# Designing a minibinder for the pEK499-p136 HEPN domain-containing protein

The target is the pEK499-p136 HEPN domain-containing protein from Desulfovibrionaceae.

Target sequence: MGMYEGLLRDFAVRTKANLEYIDEAWELQEREGLEDRRVFNVTQLINSCLGMVVFMSENGIAPNIPIQEFCPEMKFITRLDVRNSNRNLNAFLKRFRNAISHCHIEAYGTETDIEGFNLWDGPPNGAINWRIEMNTASIRALALALVGLVEDNYPPNPRR

Starting binder sequence: LSPGEKRFLITLTMSLEHNELVDRVADKFDGKPGIELIMEGDNLILDLRGVKEEYAKEVYSQVEEIIASYRKDFPEHKGPISLSIKEVN

Predicted complex (target, then binder):
Amino acid sequence: MGMYEGLLRDFAVRTKANLEYIDEAWELQEREGLEDRRVFNVTQLINSCLGMVVFMSENGIAPNIPIQEFCPEMKFITRLDVRNSNRNLNAFLKRFRNAISHCHIEAYGTETDIEGFNLWDGPPNGAINWRIEMNTASIRALALALVGLVEDNYPPNPRR
Amino acid sequence: LSPGEKRFLITLTMSLEHNELVDRVADKFDGKPGIELIMEGDNLILDLRGVKEEYAKEVYSQVEEIIASYRKDFPEHKGPISLSIKEVN
Repeated sequence: MGMYEGLLRDFAVRTKANLEYIDEAWELQEREGLEDRRVFNVTQLINSCLGMVVFMSENGIAPNIPIQEFCPEMKFITRLDVRNSNRNLNAFLKRFRNAISHCHIEAYGTETDIEGFNLWDGPPNGAINWRIEMNTASIRALALALVGLVEDNYPPNPRR
Repeated sequence: LSPGEKRFLITLTMSLEHNELVDRVADKFDGKPGIELIMEGDNLILDLRGVKEEYAKEVYSQVEEIIASYRKDFPEHKGPISLSIKEVN
């Protein structure tokens, strides 16, 4: 196993650890009633999920399987899916990456809390042909499932 | 329908792994007059309405060329791909 593969595994494992840490910090912040919020766990979740999705795409390890086989806890509402990208995890992740990377993402929720995101994709000068709604719990389930996929594809180095 | 203009269905059936092929075919024909793209399960259907038979055969040949190029670019995607054309009354 090369150094690059070891770094890819470390990226995934540390991403999970950091997401857990920032969730704990956010809960403490909210429990103490701080009006001037300093911890933004949902923003970090989006950034981390994008990193994991780009990682899967660029390394070719996102399998061509049904999404529900990969992550049954992940739920989303399909508003538009002209090319049926949502049947295939690999195709879904390509759409998800494109949406976030092109800032085709819009938060929804209450005045005080982000509950989820609308995401969309399409060719640069063409019509939008993909659109979903996905709550933060499902984005978290996806991020953690992607970490698991990296762990499965890049097992720990025996000496490390 | 004008005399000599007919309806054809070109059906591309493929295993789950061939989503890049879907994108390539859809990118080629999306928005073309007389062609509607429909995705149903494992089938990408090009519904050609009000076209002459020689045009439908040309579209069929263009899809064959896209399949060949795709196979060259993704040799690891070995699942079945089939292509058919049918005139519809």

All structures here are computed, and the effect of each mutation is inferred from a predicted interface rather than measured.

## The loop before helix 1

The first candidate carries S15P, and its predicted effect on affinity is detrimental. The binder's Ser15 lies in a loop and has no steady target contact, yet with proline the complex cannot be modelled confidently. Proline restricts the backbone and may disturb the neighboring Leu16, which does reach the target.

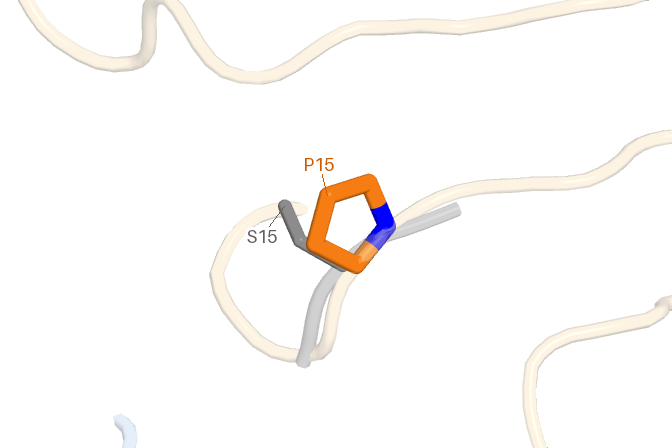
S15P, with no target residue near enough to draw; in close-ups, old side chains are gray, new ones orange and target residues blue. In every panel, a dashed line is a polar contact in that particular model; the discussion ignores those that don't recur across predictions.

For L16M with G41L, the computed effect on binding is unfavorable. In the parent sequence, Leu16 rests against the target's Ile65, Pro66, Arg87 and Asn88, with a backbone hydrogen bond to Asn88. Gly41, in another binder loop, makes a backbone hydrogen bond to Arg87. The candidate has no reliable placement, and either methionine's flexibility or the bulk added at 41 could be responsible.

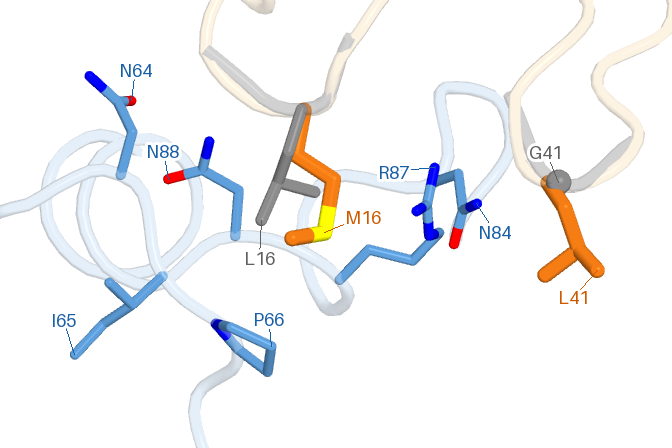
L16M and G41L, laid onto the parent's pose beside target Asn64, Ile65, Pro66, Asn84, Arg87 and Asn88.

With L16F and D27T, predicted binding goes down. Phenylalanine puts a rigid ring in leucine's place, while threonine removes the charge with which Asp27, on the binder's helix 1, forms a salt bridge to the target's Arg83. The binding mode becomes uncertain, and the two effects cannot be separated.

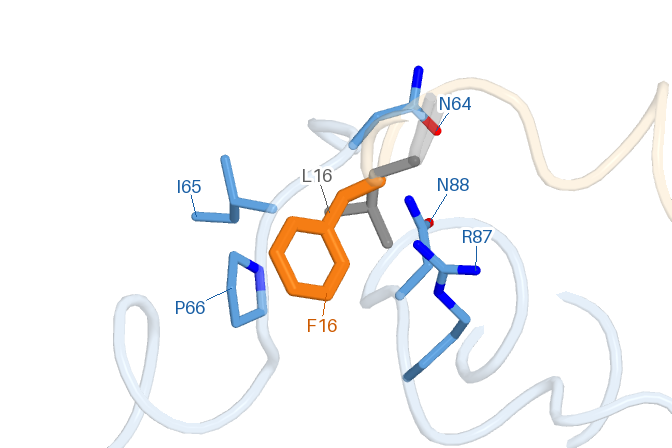
L16F beside target Asn64, Ile65, Pro66, Arg87 and Asn88.

## Helix 1 and nearby loops

The variant combining M14I and A26F is predicted to bind more strongly than its parent. Met14 has no steady target contact, whereas Ile14 grazes Arg87. On helix 1, Ala26 meets only the target's Arg83, but Phe26 covers Val82 as well. Extra nonpolar contact is a plausible explanation, although neither mutation is tested alone. Both enter the parent sequence.

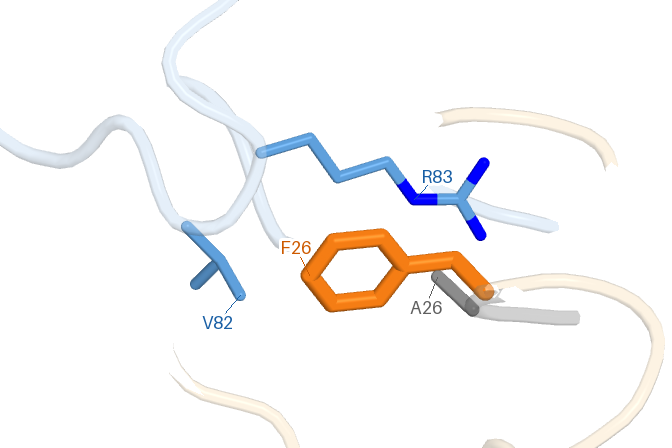
A26F beside target Val82 and Arg83.

No effect on affinity is expected from K28R. Lysine and arginine are both positive, and neither engages the target steadily from this helix position. The parent keeps Lys28.

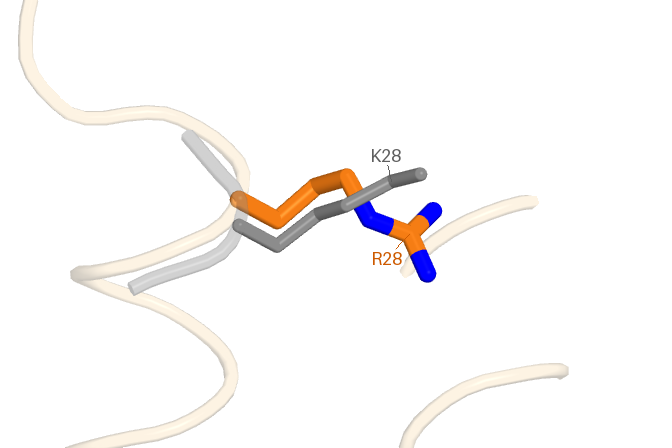
K28R, with no target residue near enough to draw.

The modelled effect of D23R on binding is strongly unfavorable. The binder's Asp23 forms a salt bridge from helix 1 to the target's Arg83, and with arginine no convincing complex emerges. The mutation probably both breaks an ion pair and brings like charges together.

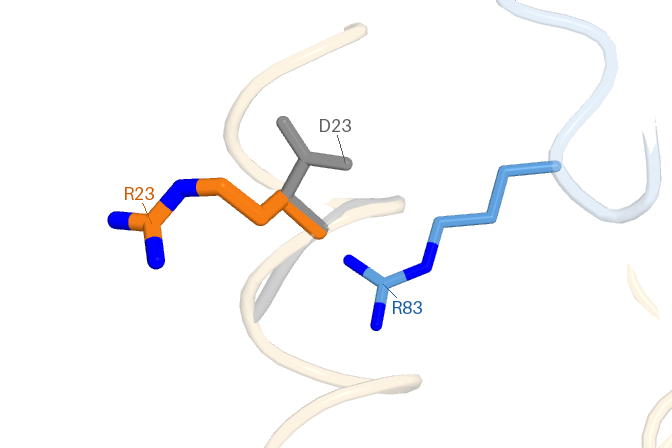
D23R, laid onto the parent's pose beside target Arg83.

When L16P is paired with F26M, predicted binding falls steeply. Proline shortens and stiffens the residue facing the target's Ile65 and Pro66, and methionine replaces the ring over Val82 and Arg83 with a flexible chain. The binder cannot be placed confidently, and either change might account for that.

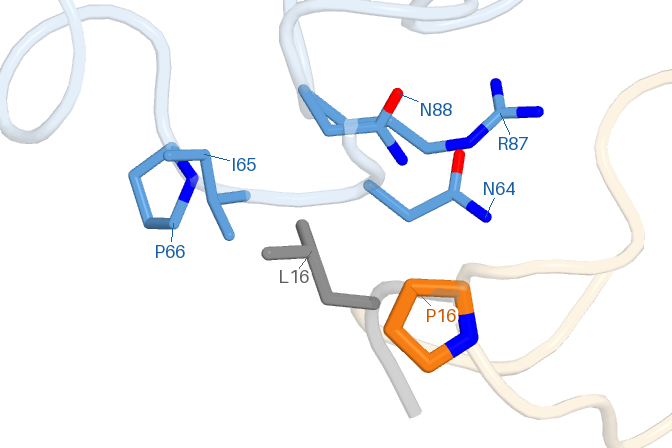
L16P beside target Asn64, Ile65, Pro66, Arg87 and Asn88.

The F26W candidate is a weaker predicted binder than the parent. Tryptophan still lies against Val82 and Arg83, but a backbone hydrogen bond that the parent makes from Gly41 to the target's Asn84 disappears. The larger ring may shift how the binder sits.

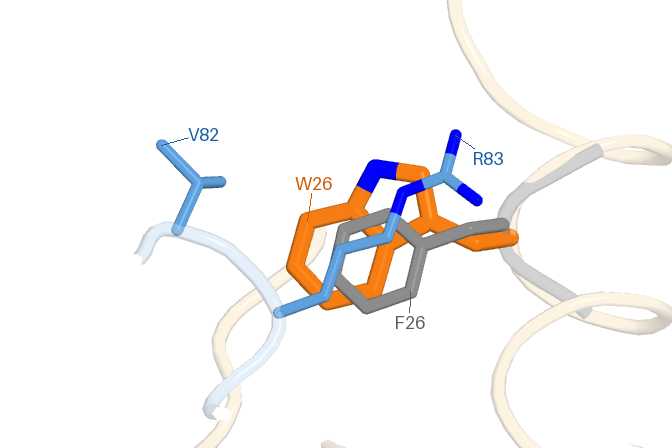
F26W beside target Val82 and Arg83.

Together, F26Y and D42H are expected to be highly detrimental to affinity. Tyrosine adds a hydroxyl to the ring facing Val82, and histidine removes the negative charge that pairs the binder's loop residue Asp42 with the target's Arg87. The model finds no dependable arrangement, and the loss cannot be assigned to one mutation.

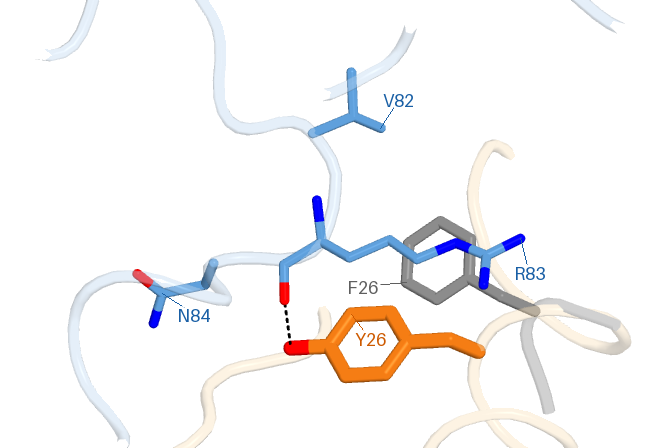
F26Y beside target Val82, Arg83 and Asn84.

For E17V, the computed effect on binding is essentially null. Both glutamate and valine touch the target's Asn64 from this loop position, suggesting that the charge matters little. Gly41 gains a backbone hydrogen bond to Arg87 without evident benefit, and the parent keeps Glu17.

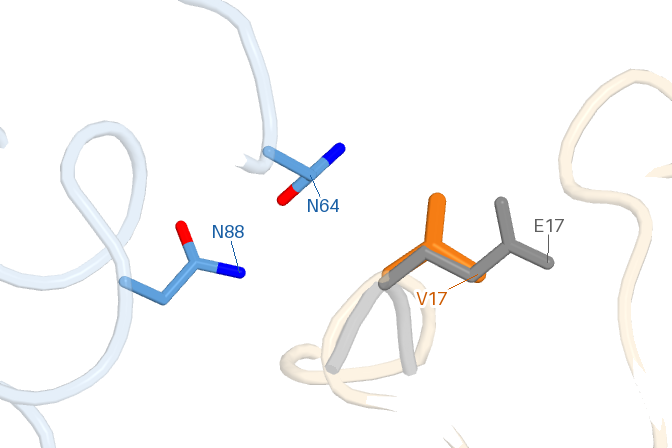
E17V beside target Asn64 and Asn88.

## The amino-terminal segment

With L12A, predicted binding goes up. Neither leucine nor alanine at this position in the binder's first strand has a steady target contact, but Ile14 gains a backbone hydrogen bond to Arg87. The smaller side chain may let the following loop settle against the target. Ala12 joins the parent sequence.

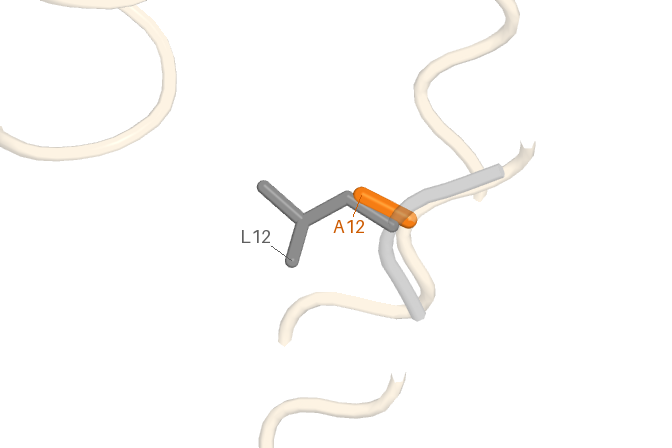
L12A, with no target residue near enough to draw.

The S2P variant is about equal to its parent in predicted binding. Neither serine nor proline makes steady target contact from this terminal loop, so Ser2 stays.

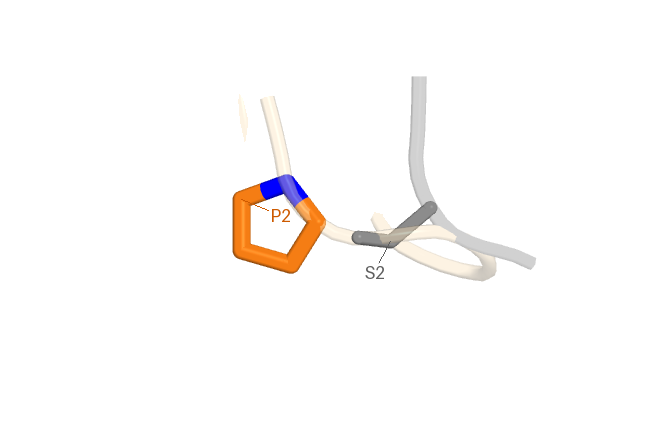
S2P, with no target residue near enough to draw.

S15P is now tried in a parent carrying Ala12, Ile14 and Phe26, and its predicted effect on affinity is beneficial. Serine and proline both only brush Arg87, and Leu16 loses its packing against Asn88, so the contacts do not explain the gain. Proline may stabilize a loop shape available in this parent but not in the starting binder, where the same mutation scores poorly. Pro15 is carried forward.

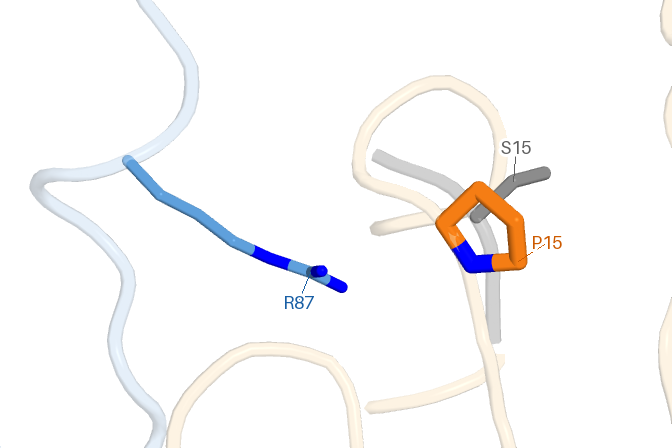
S15P beside target Arg87.

## The helix face opposite Arg83

The computed effect of D23L on binding is strongly unfavorable. Leucine cannot form aspartate's salt bridge to the target's Arg83, and the binder's placement becomes uncertain. Since a neutral residue is rejected here as well as a positive one, losing the carboxylate appears to be enough.

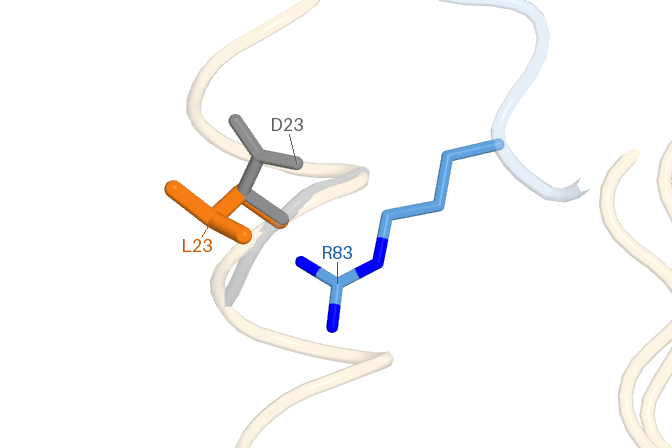
D23L, laid onto the parent's pose beside target Arg83.

With F26L, predicted binding drops sharply. The parent's ring spans Val82 and Arg83, whereas leucine yields no reliable complex. Nonpolar character alone seems insufficient, perhaps because a flat ring lies better along an arginine side chain.

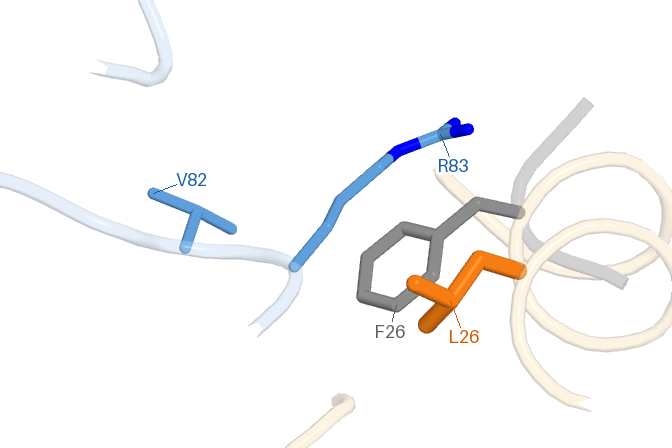
F26L beside target Val82 and Arg83.

The D27E candidate is expected to bind more weakly than the parent. Glutamate keeps the charge, but the salt bridge to Arg83 dwindles to a glancing contact, and renewed packing of Leu16 against Asn88 does not compensate. The extra methylene probably misplaces the carboxylate.

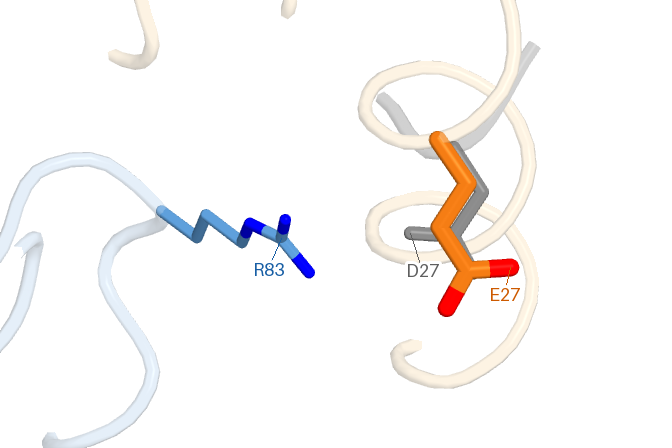
D27E beside target Arg83.

## The assembled interface

The best design carries L12A, M14I, S15P and A26F. Its interface is modelled confidently, and its predicted binding is far better than that of the starting binder.

Final binder sequence: LSPGEKRFLITATIPLEHNELVDRVFDKFDGKPGIELIMEGDNLILDLRGVKEEYAKEVYSQVEEIIASYRKDFPEHKGPISLSIKEVN

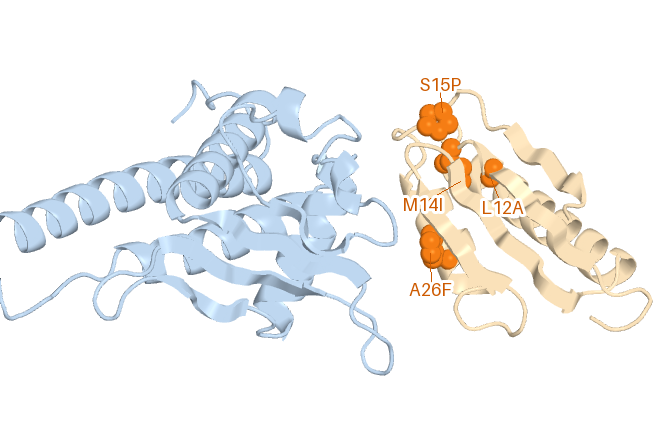
The final complex, with the target pale blue, the binder pale orange and side chains that differ from the start as orange spheres.

The predictions favor a binder organized around two target arginines. At Arg83, they favor short acidic side chains at binder positions 23 and 27, with phenylalanine at 26 covering Val82 as well. This is the best-supported patch, because single mutations test all three positions. The binder's Met39 adds packing against Arg83 and Asn84.

The target's Arg87 is held by a salt bridge from Asp42 and hydrogen bonds from Asn19 and the Ile14 backbone. Nearby, the binder's Leu16 rests on Ile65, Pro66 and Arg87 and makes a backbone hydrogen bond to Asn88, while the Gly41 backbone bonds to Asn84. Glu20 pairs with the target's Lys94. Keeping these residues is prudent, although positions 16, 41 and 42 are changed only in double mutants, and 19, 20 and 39 are untested.

The predictions disfavor removing the charge at 23, lengthening the acid at 27, and replacing the ring at 26 with a larger ring or an aliphatic chain. They tolerate the substitutions tried at 2, 17 and 28. Finally, they favor alanine at 12 and, once the other mutations are present, proline at 15, probably because these residues shape the loop that meets Arg87.